The surface this binder covers is a mixed one: greasy strand residues lie at its centre, with exposed backbone and several acidic side chains in the loops around them. It belongs to a PIN domain-containing protein from Halobacteria, and the binder is a nanobody. No laboratory affinity measurement supports what follows; structures and outcomes alike are computed.

Target sequence: MVVYLDKESLLARLTTNHRSEQKQAVVDRFFELTGQRAYYVTDAYVVAEVVSAFRSQRGAHEALDLYADIKASDMLVQHGSDPWDEGELSTSPRGVMDAAAEFLAQYPKHDVSLQEAILVLQAKRGDDCLFSFDGPLRSLGRACGVSVYPVTEDVYLGS
Starting binder sequence: QVQLVESGGGLVQAGGSLTLSCVASGRISSIFKMGWFRQAPGKEREFVAAIFTKIDSTNYADSVKGRFTISRDDAKNTVYLQMNSLKPEETAVYYCAAARRPSNNTKTRWFDYWGQGTQVTVSS

Co-folded model of the target and the binder:
Amino acid sequence: MVVYLDKESLLARLTTNHRSEQKQAVVDRFFELTGQRAYYVTDAYVVAEVVSAFRSQRGAHEALDLYADIKASDMLVQHGSDPWDEGELSTSPRGVMDAAAEFLAQYPKHDVSLQEAILVLQAKRGDDCLFSFDGPLRSLGRACGVSVYPVTEDVYLGS
Amino acid sequence: QVQLVESGGGLVQAGGSLTLSCVASGRISSIFKMGWFRQAPGKEREFVAAIFTKIDSTNYADSVKGRFTISRDDAKNTVYLQMNSLKPEETAVYYCAAARRPSNNTKTRWFDYWGQGTQVTVSS
Repeated sequence: MVVYLDKESLLARLTTNHRSEQKQAVVDRFFELTGQRAYYVTDAYVVAEVVSAFRSQRGAHEALDLYADIKASDMLVQHGSDPWDEGELSTSPRGVMDAAAEFLAQYPKHDVSLQEAILVLQAKRGDDCLFSFDGPLRSLGRACGVSVYPVTEDVYLGS
Repeated sequence: QVQLVESGGGLVQAGGSLTLSCVASGRISSIFKMGWFRQAPGKEREFVAAIFTKIDSTNYADSVKGRFTISRDDAKNTVYLQMNSLKPEETAVYYCAAARRPSNNTKTRWFDYWGQGTQVTVSS
């Protein structure tokens, strides 16, 4: 399976801080069960935001260590649906942003950022999965036909 | 920069079995998925089966589930399609394909590299 990770889920795979014991157990169970059967994917914008937030909160040294951990991991980093390399999903940089904005405009009740819409759109186009605890992002994924993890019961129990 | 070479096609009687092979060469470390498509005369190319590299996951078209098995040999950079209980309507050119992107999508546009094809003919 191919599983897209949002900011919180990326951090949860690489660190153990700032989570409830119940939420961490849900995260650990999912990655343990899927570890040999999944590619874990995120977006370059997600990586940039996570590392920048880490730099603000923890300082440059810890942020560079986090970035090194991402590079050394089995995490696959996409450049959105807007990579500089060629592909069927690759268009001009504005084409990816315009596609994500148009996609988000179809779901006006979902409180998600353009970057989060790019992430969900990638998962949708790939017929892939989303792993997120974020209510609005999970709702957008389900509304557009993306399989969303963890299942709703586990989100409730892990919160 | 990936080359795919199919082999193992031929003539077989209905109900028979055949194994196709696809050898990959070149920049194979960039490949996340390999698979098989087929094209019967007058029809569009259709998905048959795919296997992900480096993870234990496969996909099959509904029409071949339980009869066809895709497998890989990483030491030989080779993917196999074992076809059992073949039907005359499965007469087609079979193409090996490979993808540079991790995706569960089985449409042809998600595959970046293609072999030249091997003919499979199933006689009644």

Residues are numbered sequentially along each chain, not by an antibody scheme. In the starting model, binder residues Phe32 (CDR1), Phe52 and Ile55 (CDR2) and Pro102 (CDR3) gather around target Tyr39, reaching variously to Val2, Arg37, Ala38 and Leu76. The backbone of binder Asp56 pairs with that of target Gln36. On the other side, CDR3 residues Ser103, Asn104, Asn105 and Trp110 meet target Arg125 and Gly126, and Asn104 also reaches Asp128. The starting design is the first parent sequence.

## Trial 1: N105D

Asn105 sits in CDR3. Its side chain hydrogen-bonds to the backbone of target Arg125, while its own backbone pairs with that of Gly126, which it also packs against. The change to Asp swaps a neutral amide for a negative charge.

Predicted affinity decreases sharply, and the parent sequence stays as it is. The model doesn't settle on a position for Asp105, so its contacts can't be read. A likely reason is that a negative charge sits poorly near target Asp127 and Asp128.

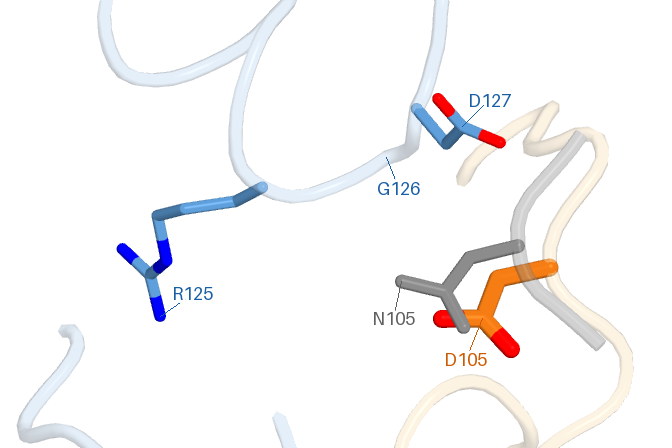
In gray the old Asn105, in orange the new Asp105 (N105D), and in blue the target's Arg125, Gly126 and Asp127. Only one of the repeated predictions is pictured each time, with dashes for its possible hydrogen bonds; the text goes by what most predictions agree on, which may be fewer bonds.

## Trial 2: R101K

Arg101, also in CDR3, only grazes target Leu89. The change to Lys keeps the positive charge on a different side chain.

Predicted affinity holds level, so Arg101 stays. Lys101 is modelled with a hydrogen bond to the backbone of target Ser81 and a salt bridge to Asp82. Opposite charges make that pairing sensible, yet the contacts don't explain why it brings no predicted gain.

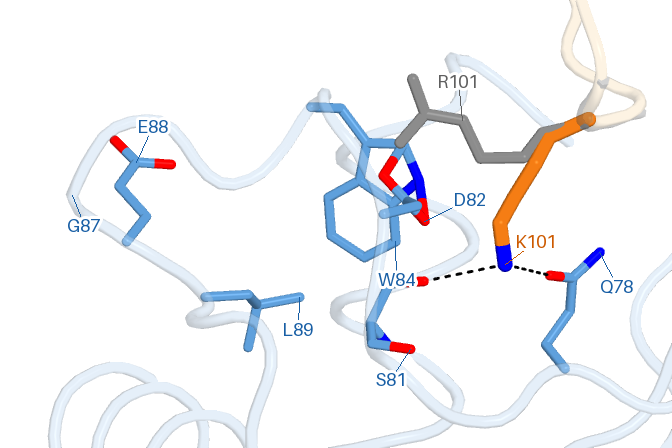
R101K beside target Ser81, Asp82 and Leu89.

## Trial 3: R109Y

Arg109 lies late in CDR3 and has no lasting contact with the target. The change to Tyr replaces a flexible, charged side chain with a bulky aromatic one.

The change is predicted to be very harmful and is not kept. Tyr109 has no reliable modelled position, and the contacts don't explain the drop. Perhaps the ring is hard to accommodate here.

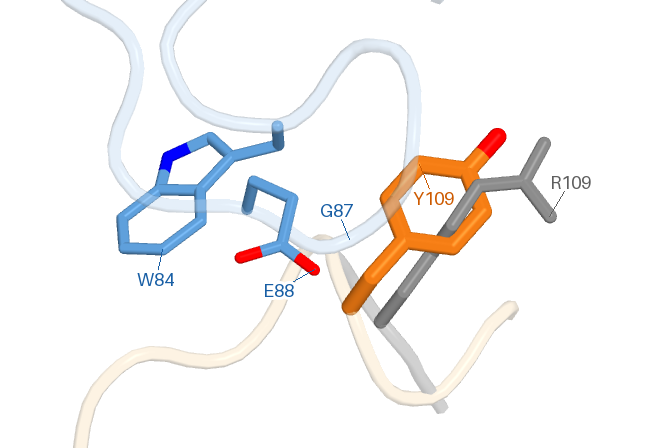
R109Y beside target Trp84, Gly87 and Glu88.

## Trial 4: S57H

Ser57 sits at the end of the CDR2 contact region, making only marginal contact with target Met1 and Arg37. The change to His offers a larger, partly aromatic surface.

It is predicted to be harmless but no better, and the parent sequence keeps Ser57. His57 now packs against Met1, as its extra size would allow. That added contact seems to count for little overall.

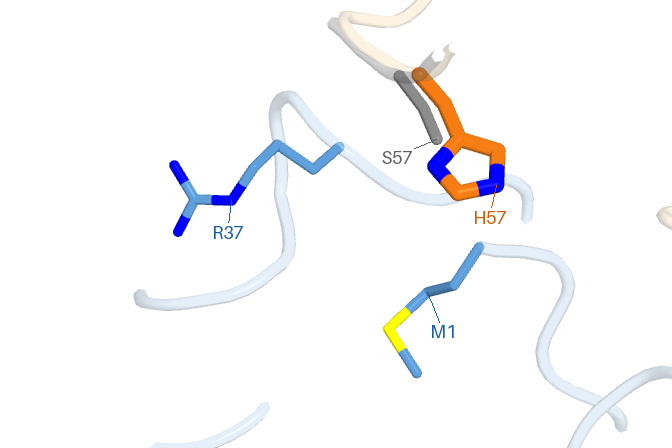
S57H beside target Met1 and Arg37.

## Trial 5: R109A

Position 109 comes up again, with Arg109 still free of steady target contacts. This change cuts the side chain back to the single methyl group of Ala.

The smaller residue is predicted to be helpful, and R109A enters the parent sequence. Ala109 makes no steady contact either, so the interface doesn't explain the gain. It does suggest that the charge of Arg109 isn't needed, and that bulk, rather than loss of charge, is the likelier problem with Tyr.

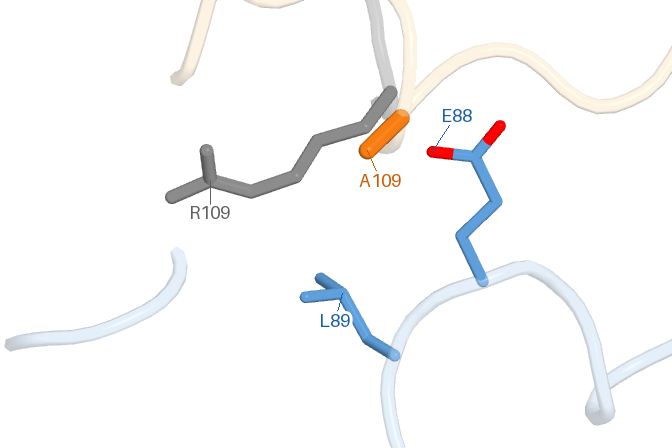
R109A beside target Glu88 and Leu89.

## Trial 6: F32L

Phe32, in CDR1, packs against target Tyr39 and Leu76, and its backbone hydrogen-bonds to Tyr39. The change to Leu stays hydrophobic but gives up the aromatic ring.

Predicted affinity increases, and F32L joins R109A in the parent sequence. Leu32 keeps the backbone hydrogen bond and the packing on Tyr39, though the contact with Leu76 drops out. Binder Pro102 now also packs against target Val41. Probably a smaller greasy side chain is enough for this apolar patch.

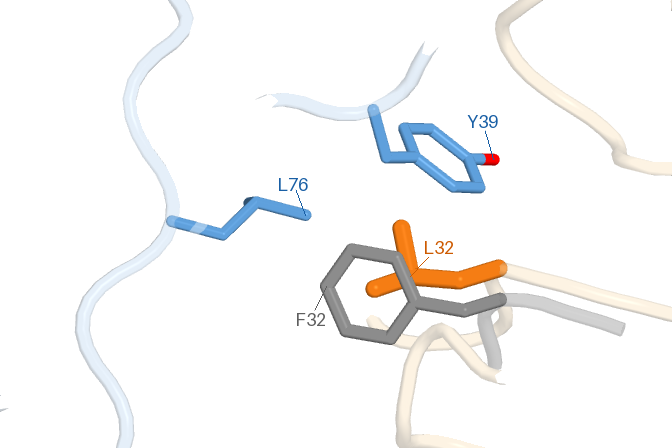
F32L beside target Tyr39 and Leu76.

## Trial 7: S57Y

In the current parent sequence, the side chain of Ser57 hydrogen-bonds to the backbone of target Met1. The change to Tyr adds a large aromatic ring.

The prediction barely moves, and Ser57 remains. Tyr57 packs against Met1 where Ser57 had hydrogen-bonded to it. One plausible reading is that the hydrophobic contact roughly repays the lost polar one.

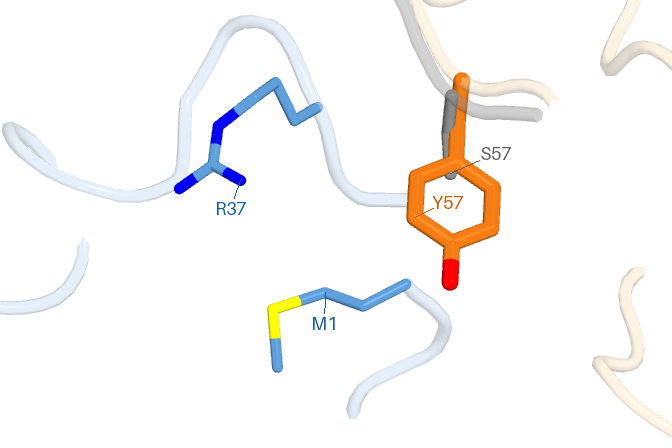
S57Y beside target Met1 and Arg37.

## Trial 8: N105G and W110F

Two CDR3 residues change together. Asn105 holds the backbone of target Arg125 with its side chain and Gly126 with its backbone; Trp110 packs against Pro83, Arg125 and Gly126. Gly removes the first side chain, and Phe is a smaller aromatic than Trp.

Together the changes are predicted to destabilize the complex strongly, and neither is kept. Gly105 retains only the backbone pairing with Gly126, and Phe110 loses Pro83. Less side chain means less contact at both positions, but the trial can't divide the blame between them.

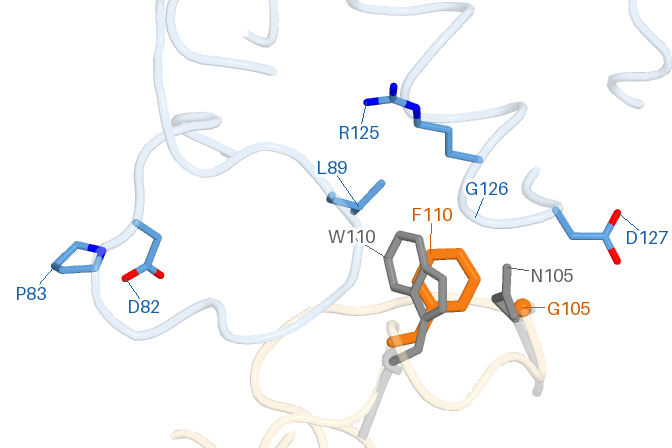
N105G and W110F beside target Pro83, Arg125 and Gly126.

## Trial 9: K54V

Lys54, in CDR2, packs on target Tyr39 and hydrogen-bonds to it through its backbone. The change to Val brings a shorter, uncharged, hydrophobic side chain.

A large decrease in predicted affinity follows, and Lys54 stays. Val54 keeps both kinds of contact with Tyr39, while Pro102 loses its packing on Val41. These contacts hardly account for so large a drop; losing the positive charge may contribute.

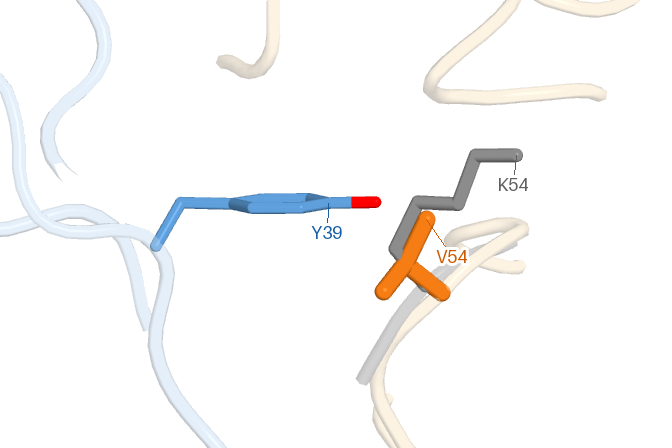
K54V beside target Tyr39.

## Trial 10: S103N

Ser103, in CDR3, lies close to target Val2, Gly126 and Asp128 but touches them only lightly. The change to Asn keeps a polar side chain and makes it larger.

Predicted affinity falls steeply, and the parent sequence is unchanged. Asn103 does pack against Gly126, but Pro102 loses Val41. The extra bulk may disturb a closely fitted part of the loop.

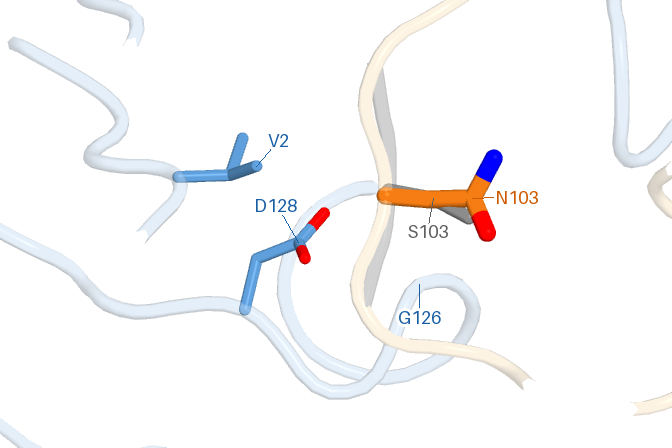
S103N beside target Val2, Gly126 and Asp128.

## Trial 11: S103T

The same Ser103, with the same light contacts, now changes to Thr. The hydroxyl group is kept and one methyl group is added.

This change too is predicted to be harmful, though less severely than S103N, and it is dropped. Thr103 gains a hydrogen bond to the backbone of Gly126, while neighbouring Asn104 no longer packs against Asp127. Even a little added size may be unwelcome here.

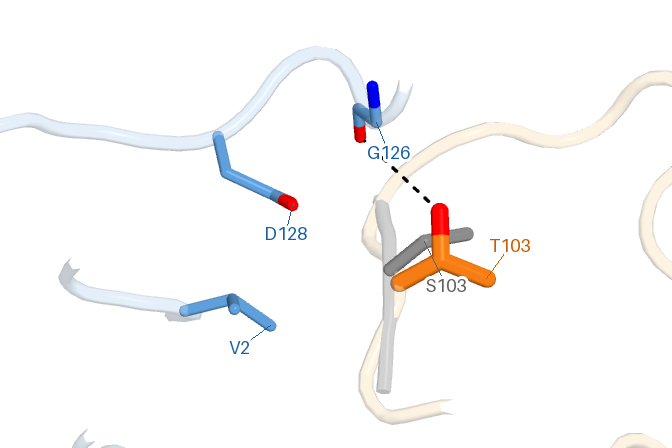
S103T beside target Val2, Gly126 and Asp128.

## Trial 12: T53Y

Thr53, in CDR2, reaches target Tyr39 through a backbone hydrogen bond. The change to Tyr puts a bulky aromatic side chain in its place.

The complex is predicted to be strongly destabilized, so Thr53 is retained. Tyr53 keeps its own backbone hydrogen bond, but Lys54 loses the one it makes to Tyr39, and Pro102 loses Val41. The large ring probably disturbs its neighbours.

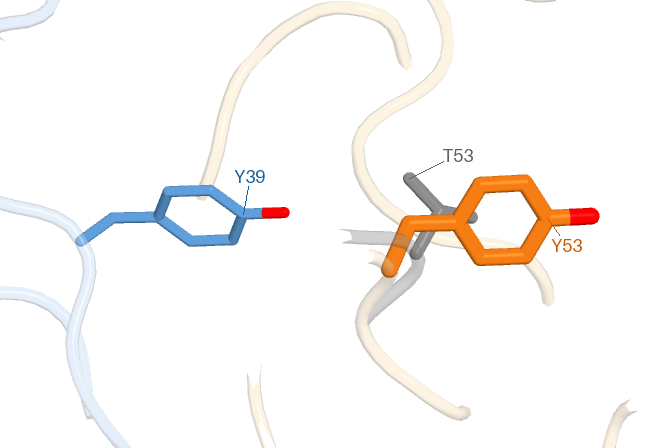
T53Y beside target Tyr39.

## Trial 13: D56G and S103R

One change falls in CDR2 and the other in CDR3. Asp56 pairs backbone to backbone with target Gln36, and Ser103 lightly touches Val2, Gly126 and Asp128. Gly strips away the Asp side chain, while Arg brings length and positive charge to position 103.

The pair is predicted to be very harmful, and both changes are discarded. Neither new residue has a dependable modelled position. Gly's flexibility and Arg's bulk could each contribute, but the trial doesn't separate them.

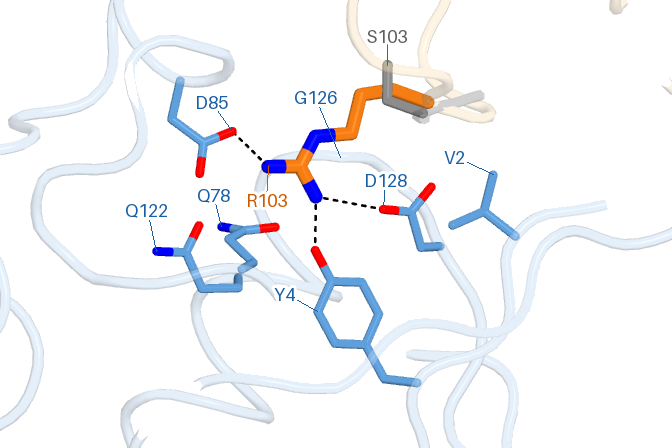
S103R beside target Val2, Gly126 and Asp128.

## Trial 14: N104H and W110I

Asn104 pairs with the backbone of target Gly126, makes a backbone hydrogen bond to Asp128 and packs on Asp127. Trp110 packs on Pro83, Arg125 and Gly126. The changes put His at 104 and the non-aromatic Ile at 110.

Predicted affinity drops heavily, and the parent sequence keeps both residues. His104 retains the two backbone hydrogen bonds and packs on Met1 and Val2 instead of Asp127. Ile110 has no steady target contact, and Pro102 loses Val41. The loss of Trp's broad aromatic surface is a reasonable suspect, though the changes were tried only together.

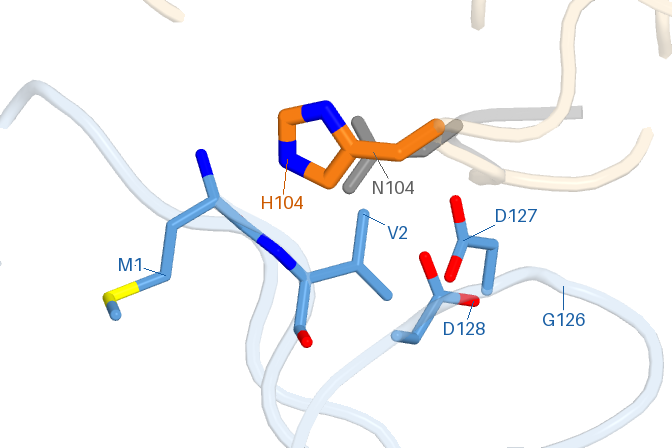
N104H beside target Met1, Val2, Gly126 and Asp128.

## Trial 15: I55K and S57Y

Both changes are in CDR2. Ile55 packs on target Arg37, Ala38 and Tyr39, and the side chain of Ser57 hydrogen-bonds to the backbone of Met1. Lys brings length and positive charge to 55, and Tyr returns at 57.

The combination is predicted to stabilize the complex, and both changes enter the parent sequence. Lys55 hydrogen-bonds to the backbone of Gly35 and Ala38, forms a salt bridge with Asp74, and packs along Gln36 to Tyr39. Tyr57 packs on Met1, as Phe52 now does too. Since S57Y alone made no difference to this same parent sequence, the gain probably depends on Lys55, alone or with Tyr57.

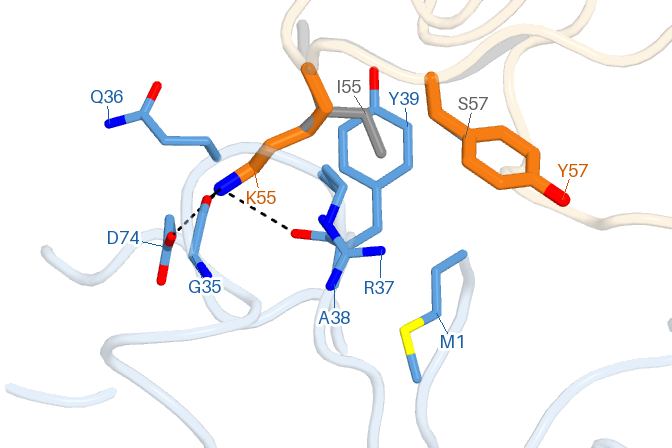
I55K and S57Y beside target Met1, Gly35, Ala38 and Asp74.

## Trial 16: D112G

Asp112, near the end of CDR3, has no steady contact with the target. The change to Gly removes its charged side chain.

It is predicted to be harmless, without improving on the parent sequence, which keeps Asp112. Gly112 doesn't touch the target either, consistent with a position outside the interface.

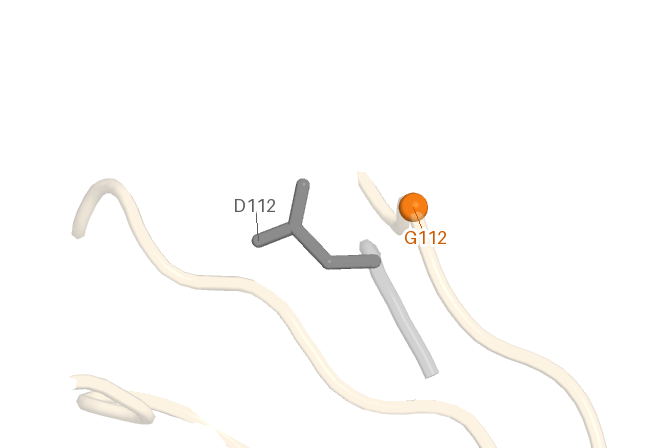
D112G, with no target residue close enough to be drawn.

## Trial 17: F52Q and S103T

Phe52, in CDR2, packs on target Met1, Val2 and Tyr39, and Ser103 packs on Gly126. The first change replaces an aromatic ring with a polar amide; the second brings back Thr at 103.

Predicted affinity decreases greatly, and neither change is carried forward. Gln52 hydrogen-bonds to the backbone of Met1 and still packs on Tyr39, but no longer on Val2. Leu32 loses its backbone hydrogen bond to Tyr39, and Lys54 its packing there. A polar side chain suits this greasy patch less well, though S103T was already predicted to be harmful alone and may share the blame.

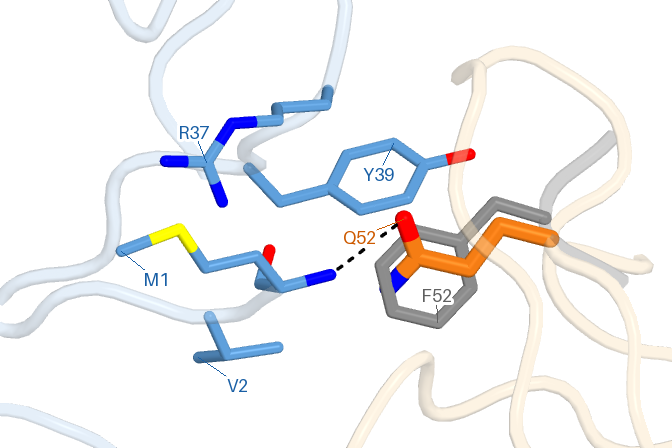
F52Q beside target Met1, Val2 and Tyr39.

## The final design

The best design overall is the parent sequence left by trial 15, carrying R109A, F32L, I55K and S57Y. Its predicted affinity is far higher than that of the starting design, and its interface is modelled with confidence.

Final binder sequence: QVQLVESGGGLVQAGGSLTLSCVASGRISSILKMGWFRQAPGKEREFVAAIFTKKDYTNYADSVKGRFTISRDDAKNTVYLQMNSLKPEETAVYYCAAARRPSNNTKTAWFDYWGQGTQVTVSS

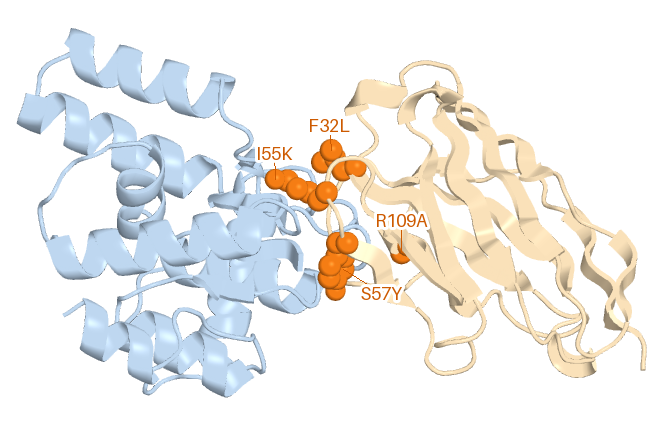
The whole final complex, with the target pale blue, the binder pale orange, and the side chains that differ from the start shown as orange spheres.

## What this target wants from a binder

Around target Tyr39, the predictions favor compact hydrophobic contact. Leu does better than Phe at binder position 32, Pro102 packs nearby, and Phe52 covers Met1 and Val2; swapping Phe52 for Gln looks costly, though it was tested only alongside S103T. Thr53 and Lys54 are best left alone, since bulky Tyr at 53 and uncharged Val at 54 are both predicted to be very harmful.

At position 55, a long, positively charged side chain looks valuable because it can reach target Asp74 and nearby backbone. That lesson comes from a paired change. Position 57 is tolerant: Ser, His and Tyr rank much alike.

Near target Gly126, CDR3 needs a close fit. Ser103 should stay small, as Thr and Asn both lower predicted affinity. Asn105 should stay a neutral amide, since Asp is predicted to be very harmful. A broad aromatic at 110 seems wise, although Trp110 was replaced only in paired trials. Either Arg or Lys serves at 101, near acidic Asp82.

Away from direct contact, Ala is favored at 109 and bulky Tyr is to be avoided, while position 112 accepts Asp or Gly. Contacts alone don't settle every case: some changes add a hydrogen bond or a salt bridge and still bring no predicted gain.